# Shaping a minibinder against a Streptomyces DUF985 protein

The starting design is a helical minibinder of 76 residues with no clear predicted position on its target, a DUF985 domain-containing protein from Streptomyces. All structures and binding changes here are computed, not measured.

Target: MITSLWESPVHTAQLASDVLARVAADSGLLPSLLPTGHPGRDLTWTSRTEQWKGGFHAGLRHGTGAWCALIVLDARTSHAETLSGAVVLHDPRAGAANVGLPGLPWGRPLTLTTRPGLLAVVPGWLGWQVAPVRADDERTVLTADSA

Starting design: GRKEKVEEFKKFIKENVPDLSKENKEFIVDIYDGITVYKDKKERIKIFKEHVMFALQGKITKKDVALLLDYLAKYN

The predicted pose of the binder on its target:
Amino acid sequence: MITSLWESPVHTAQLASDVLARVAADSGLLPSLLPTGHPGRDLTWTSRTEQWKGGFHAGLRHGTGAWCALIVLDARTSHAETLSGAVVLHDPRAGAANVGLPGLPWGRPLTLTTRPGLLAVVPGWLGWQVAPVRADDERTVLTADSA
Amino acid sequence: GRKEKVEEFKKFIKENVPDLSKENKEFIVDIYDGITVYKDKKERIKIFKEHVMFALQGKITKKDVALLLDYLAKYN
């Protein structure tokens, strides 16, 4: 048997537009949007809404509790397939970036396109960045931290 | 203007960094366009380098990064 230790459980989903509208109006719904059995469902969450306007970027950051969540509430995007304002998740494993084997995802960042309805929930210790937002783009993002 | 500068940069990438995937080239262009809102040239170059080197680690060579930074120093 192979045992996995220190997993980095990342959950992503695309919220339906009616669900998105409801969580935008009531961030208290956030725990109910997590998968059945997700530990975050039983935790207290603190959330805030951020506006990422043209020129916004963020260097490496992480959450403050057990889990960190992000929901893209709205976006003005000049191109449907843009990586402007993308959320880039780090591989947290020390030394992973030094692995050069084909087919292994170790050290590879995971890039999430910030389209309306994106839900991402990651461990609070997971590092992430926000790519610079193009001058003509905007994002309205609910960010949250669990206890 | 800005759109013309972005198109010139796209041409430079196609001609000088042809081995990058389409998706990686598009990411670099998005970063370039995104930094145009900053007035300080040194700040624009710093932000570009940080995001490109992080997101494309293991996919872009130091030589290619140097070419991109030289372009920004000259034409940005």

Each trial alters the parent, meaning the best design so far. Residues belong to the binder unless marked as the target's.

## Helix 2 and the loop after helix 3

Q: Trial 1 makes D30->E in helix 2, which has no reliable contacts. What does this do to the complex's predicted strength?

A: It weakens it. The longer acid also leaves the binder unplaced, so contacts cannot explain why.

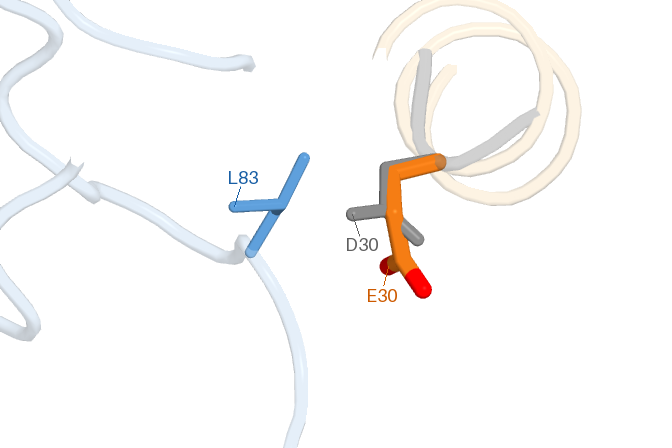
D30->E near target L83, with old side chains gray, new ones orange and target residues blue. These views use one predicted model apiece and draw its polar contacts as dashes; the text follows the consensus of the predictions, so the two can differ.

Q: Trial 2 makes Q57->L at a loop position with no defined partner. Is the variant predicted to outperform the parent?

A: Yes, and it becomes the parent. The binder now settles with L57 against target H90, suggesting that a nonpolar side chain suits that ring.

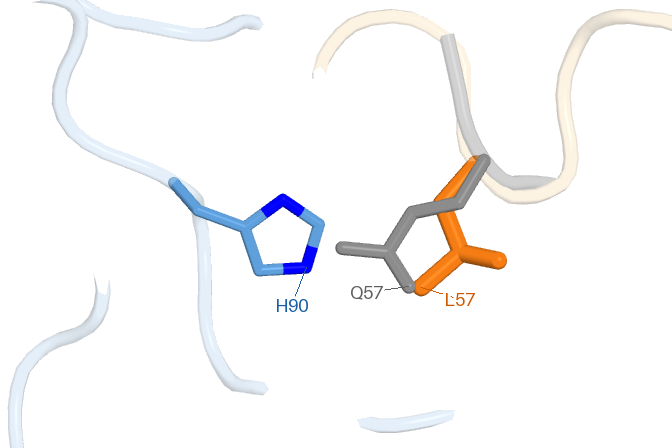
Q57->L near target H90.

Q: Trial 3 repeats D30->E. D30 now touches target T82 and L83, hydrogen-bonds to the latter's backbone, and forms a salt bridge and a backbone hydrogen bond with target R134. Do we lose predicted affinity?

A: Yes, it falls sharply, and the pose becomes uncertain. The charge is unchanged, so the extra methylene probably misplaces the carboxylate.

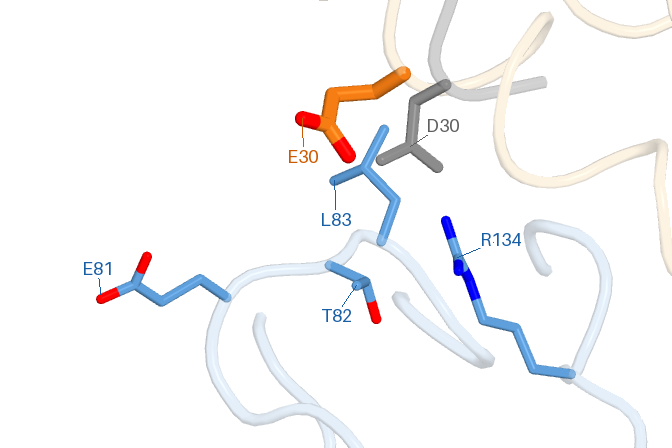
D30->E near target T82, L83 and R134.

## Across helices 2 and 3

Q: Trial 4 combines I35->T, E50->D and K59->Q. I35 has no steady partner, E50 grazes target H57 and G59, and K59 lies against target A97 and G107. Which way does predicted affinity move?

A: Steeply downward, with no dependable pose. Losing the lysine's loop contacts may matter, as may the weaker helix preference of threonine and aspartate.

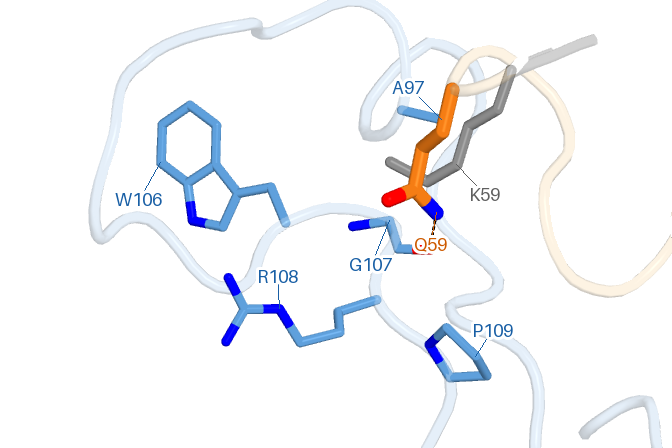
K59->Q near target A97 and G107.

Q: Trial 5 makes D33->T, Y38->F and G58->D. D33 salt-bridges target R134, Y38 hydrogen-bonds to target G55's backbone and touches target H57 and P132, and G58 skims target A97. True or false: predicted binding is looser than the parent's.

A: True, much looser, and the binder is unplaced. Threonine lacks the charge and phenylalanine the hydroxyl for those polar links, though no substitution can be blamed alone.

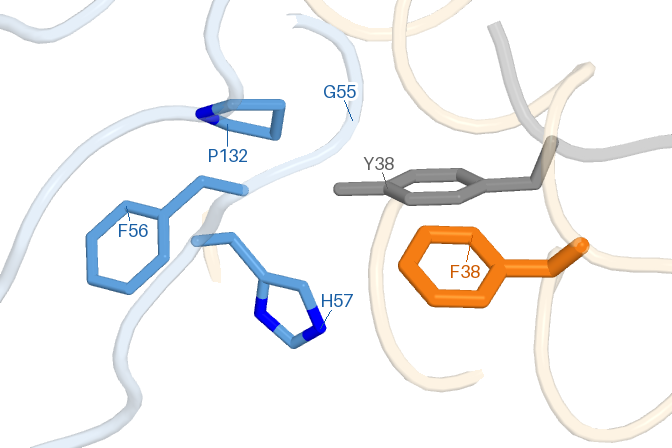
Y38->F near target G55, H57 and P132.

Q: Trial 6 puts D30->V, D33->Y and V37->L into helix 2. Both aspartates pair with target R134, while V37 rests on target G54, G55 and A135. Is this variant expected to outperform the parent?

A: No, it underperforms badly and finds no settled position. Removing both acids plausibly leaves the arginine without a countercharge.

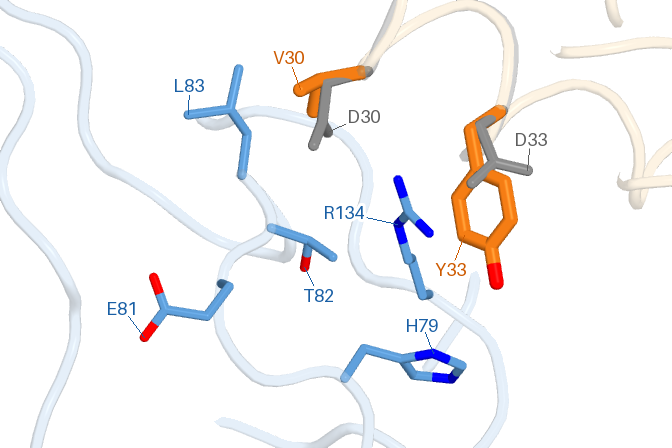
D30->V and D33->Y near target T82, L83 and R134.

Q: Trial 7 pairs F27->I with L57->Q. F27, in helix 2, touches target L83, and L57 touches target H90. Do we lose predicted affinity?

A: Yes, a great deal, along with the defined pose. Undoing trial 2 is a likely cause, which leaves the isoleucine's share unknown.

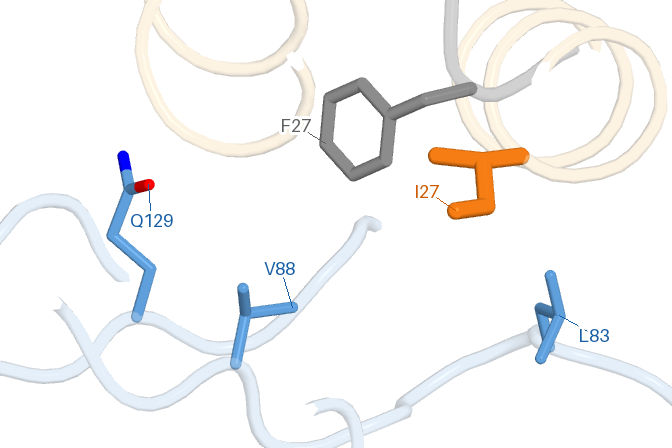
F27->I near target L83, V88 and Q129.

Q: Trial 8 makes G34->W, V37->M and G58->Y. The glycines lightly brush target R134 and A97 respectively, and V37 meets target G54, G55 and A135. Which way does modelled affinity move?

A: Far downward, with no reliable placement. All three side chains grow, so crowding against the target's loops is a reasonable guess.

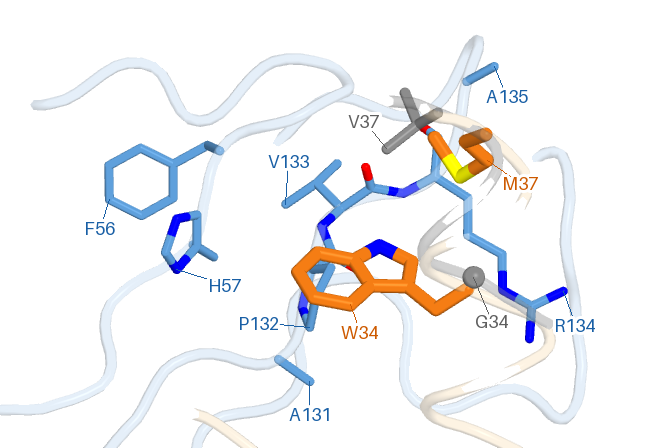
V37->M and G34->W near target P132, R134 and A135.

Q: Trial 9 makes G34->M and I47->R. G34 grazes target R134, and I47, in helix 3, leans on target H57. True or false: the variant is predicted to bind less tightly.

A: True, by a wide margin, and its pose is unresolved. Methionine may need more room than exists, while arginine puts charge in place of nonpolar packing.

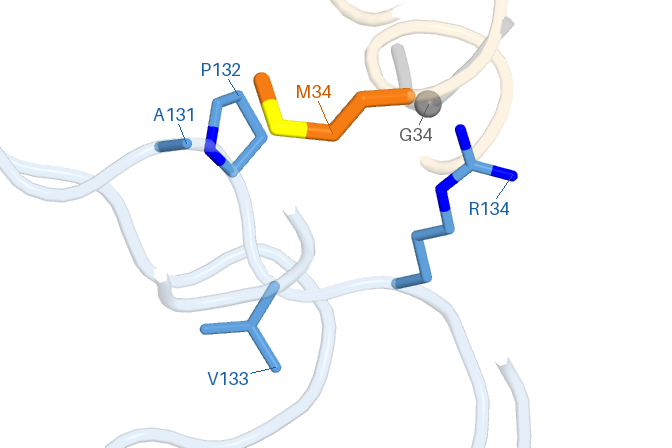
G34->M near target P132, V133 and R134.

Q: Trial 10 combines D30->V, G34->E and F54->W. D30 bonds to target L83 and R134, G34 lies by that arginine, and F54 contacts target L60, H90, W128 and Q129. What happens to the complex's predicted strength?

A: It drops greatly, and no clear pose remains. Valine cannot replace the aspartate's polar bonds, although added bulk at the other sites could also contribute.

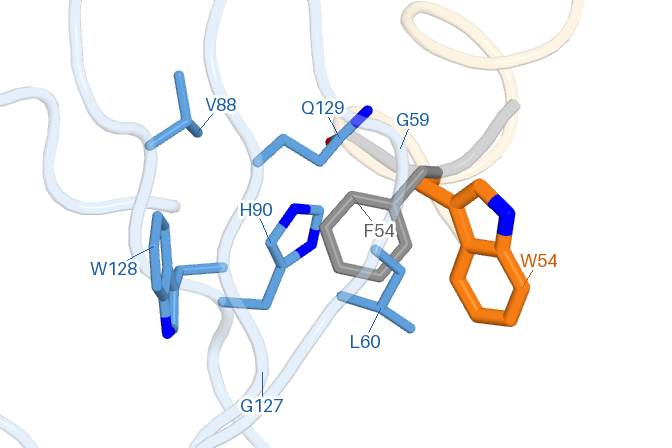
F54->W near target L60, H90, W128 and Q129.

Q: Trial 11 makes D33->E, at a salt bridge to target R134, and V37->A, against target G54, G55 and A135. Is the variant predicted to beat the parent?

A: No, it falls far short and docks uncertainly. Even these conservative substitutions may spoil the fit, since one lengthens the acid and the other removes packing surface.

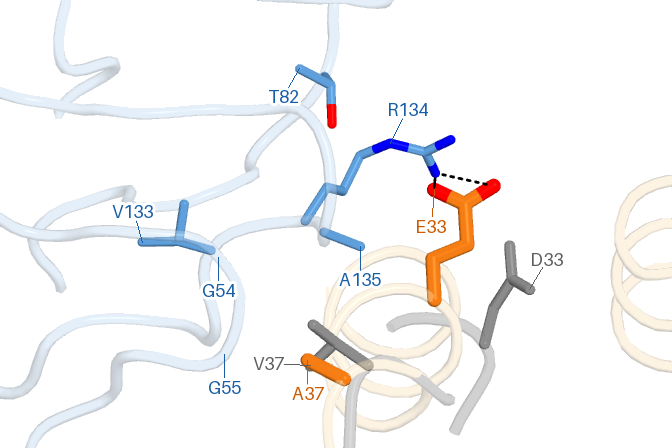
V37->A and D33->E near target G54, G55, R134 and A135.

Q: Trial 12 makes F54->L alone, replacing the helix 3 ring that meets target L60, H90, W128 and Q129. Do we lose predicted affinity?

A: Yes, it falls, and the placement becomes doubtful. The shorter, branched leucine may not reach far enough across this patch.

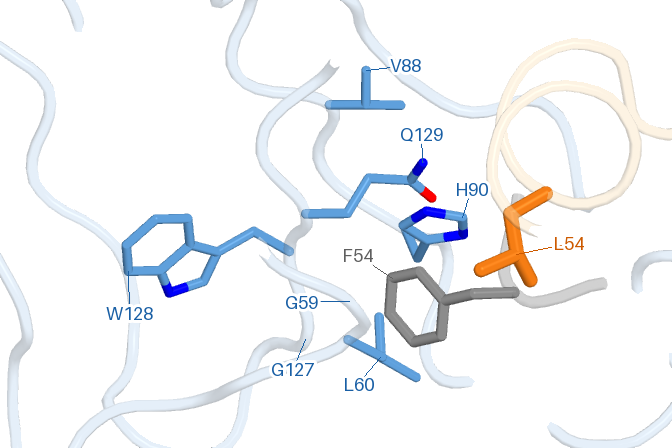
F54->L near target L60, H90, W128 and Q129.

## The flanks and center of the interface

Q: Trial 13 makes K10->R in helix 1, I35->V and K59->Y. Only K59 has steady partners, target A97 and G107. Which way does predicted affinity move?

A: Strongly upward, and all three substitutions enter the parent. The pose shifts, bringing V35 against target P132 and Y59 against target R108, where an aromatic ring may suit the arginine. R2 gains packing on target A135 and a salt bridge to target D136.

These gains apparently outweigh the costs. R2 and R10 approach the like-charged target R134, Y38 leaves target P132, and D30 and H51 lose backbone hydrogen bonds to target R134 and Q129 respectively. No single substitution can claim the credit.

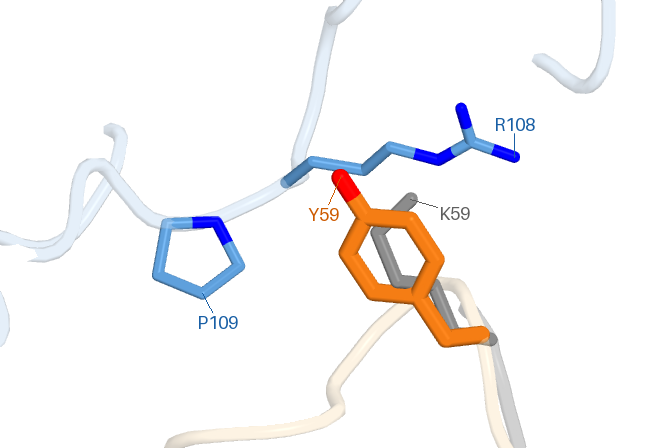
K59->Y near target R108 and P109.

Q: Trial 14 makes A55->S in helix 3, where A55 sits against target V88. True or false: predicted binding is looser than the parent's.

A: True, far looser. S55 hydrogen-bonds to target Q129, but H51 loses its packing on target A131. The new bond probably fails to repay placing a hydroxyl beside a nonpolar valine.

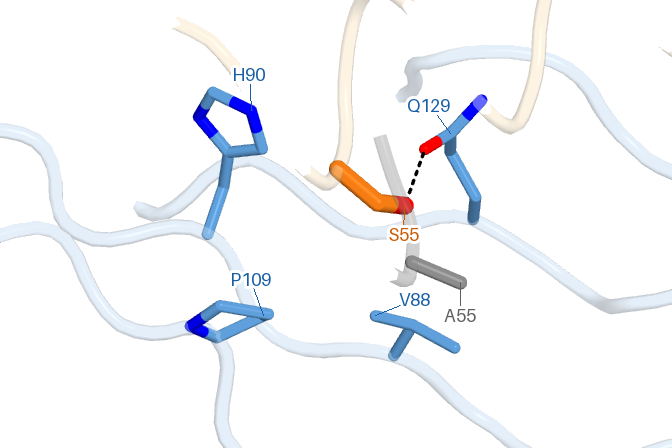
A55->S near target V88 and Q129.

Q: Trial 15 pairs F27->L with L57->W. F27 now spans target L83, A86, T111 and A131, and L57 rests on target A97. What does this do to the modelled complex?

A: It weakens it greatly. W57 adds target G107 and D30 adds packing on target S84, but L27 keeps only target L83. Losing the phenyl ring's broad coverage is the likelier cause.

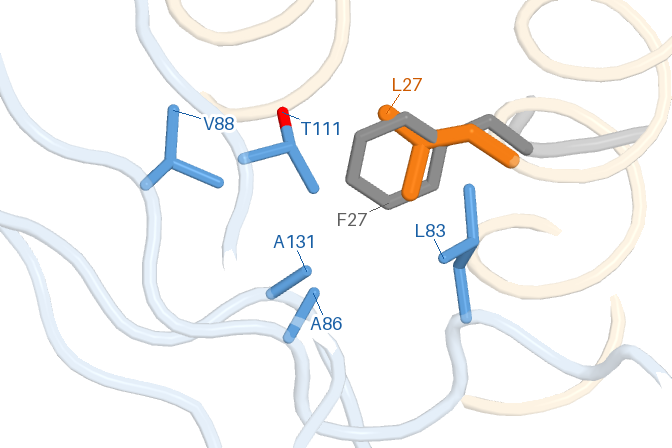
F27->L near target L83, A86, T111 and A131.

Q: Trial 16 makes E50->Y and F54->K. E50 only skims target G59, L60 and Q129, while F54 touches target H90 and Q129. Is the variant predicted to outperform the parent?

A: Yes, and both substitutions carry forward. Y50 lies on target G59 and hydrogen-bonds to target L60's backbone, while K54 retains target H90. Tyrosine may fill an underused site while lysine's long chain preserves reach, but neither is tested alone.

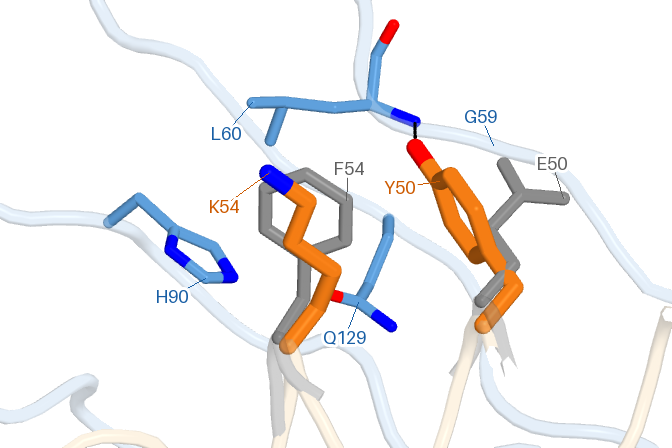
F54->K and E50->Y near target G59, L60 and H90.

Q: Trial 17 makes R10->E, I31->N and Y38->F. R10 is near target R134, I31 presses on target P132, and Y38 hydrogen-bonds to target G55's backbone. Do we lose predicted affinity?

A: Yes, heavily, and the pose is no longer trustworthy. Any relief of charge repulsion seems outweighed by losing a nonpolar contact and the tyrosine hydroxyl.

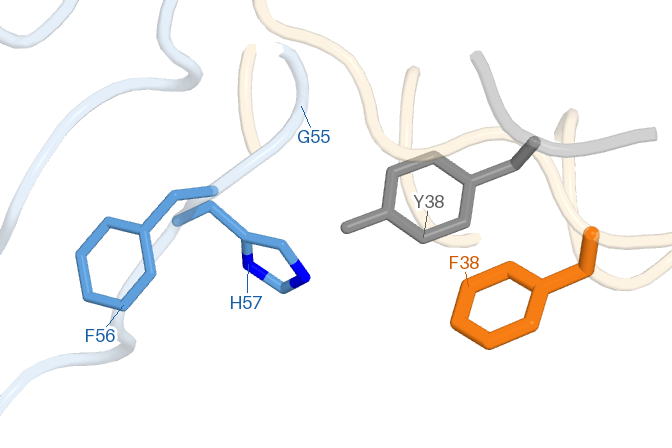
Y38->F near target G55, F56 and H57.

Q: Trial 18 combines F27->L, K54->A and L57->F. F27 covers target L83, A86, T111 and A131, K54 meets target H90, and L57 meets target A97. Which way does predicted affinity move?

A: Sharply downward. L27 again holds only target L83, and A54 merely brushes target H90, P109 and Q129. F57 gains target G107 and D30 gains packing on target T82, apparently too little to offset two shortened side chains.

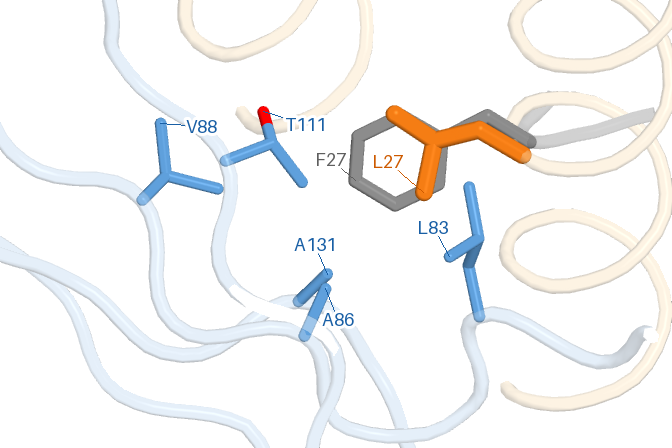
F27->L near target L83, A86, T111 and A131.

Q: Trial 19 makes G34->A, H51->E and G58->D. G34 skims target G55 and P132 through A135, H51 hydrogen-bonds to target H57 and Q129, and G58's backbone bonds to target R108. True or false: the variant is predicted to bind less tightly.

A: True, much less tightly, with no convincing pose. Glutamate may disrupt the histidine's bonds, and the glycine sites may lack room for side chains.

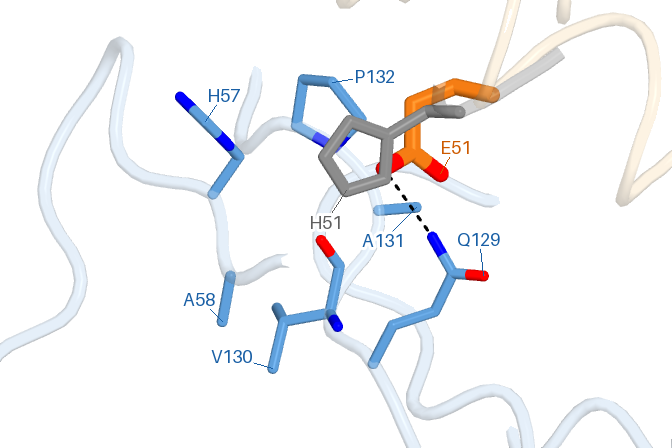
H51->E near target H57, Q129 and P132.

## The whole interface

The best design comes from trial 16 and carries K10->R, I35->V, E50->Y, F54->K, Q57->L and K59->Y. It has a confidently modelled interface and is predicted to bind far better than the start.

Final design: GRKEKVEEFRKFIKENVPDLSKENKEFIVDIYDGVTVYKDKKERIKIFKYHVMKALLGYITKKDVALLLDYLAKYN

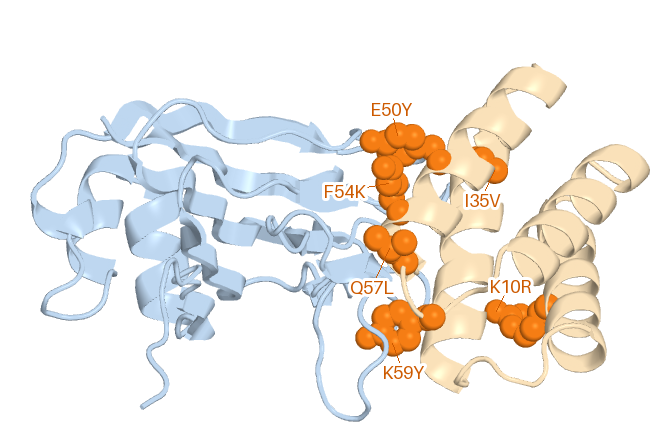
The final complex, with the target pale blue, the binder pale orange and substituted side chains as orange spheres.

On helix 2, the predictions favor short acids at 30 and 33 for target R134, a broad ring at 27 for the patch around target L83, and aliphatic side chains at 31, 35 and 37. Tyrosines at 38 and 50 bond to the backbone of target G55 and L60.

On helix 3, they favor isoleucine at 47 and a hydrogen-bonding histidine at 51 beside target H57, enough length at 54 to reach target H90, and alanine at 55 against target V88. In the following loop, they favor a nonpolar leucine at 57 and a tyrosine at 59 beside target R108.

Single substitutions argue against a longer acid at 30, leucine at 54, a hydroxyl at 55 and glutamine at 57. Shrinking F27, removing Y38's hydroxyl and replacing G34 or G58 also look unfavorable, though that evidence comes only from combined substitutions.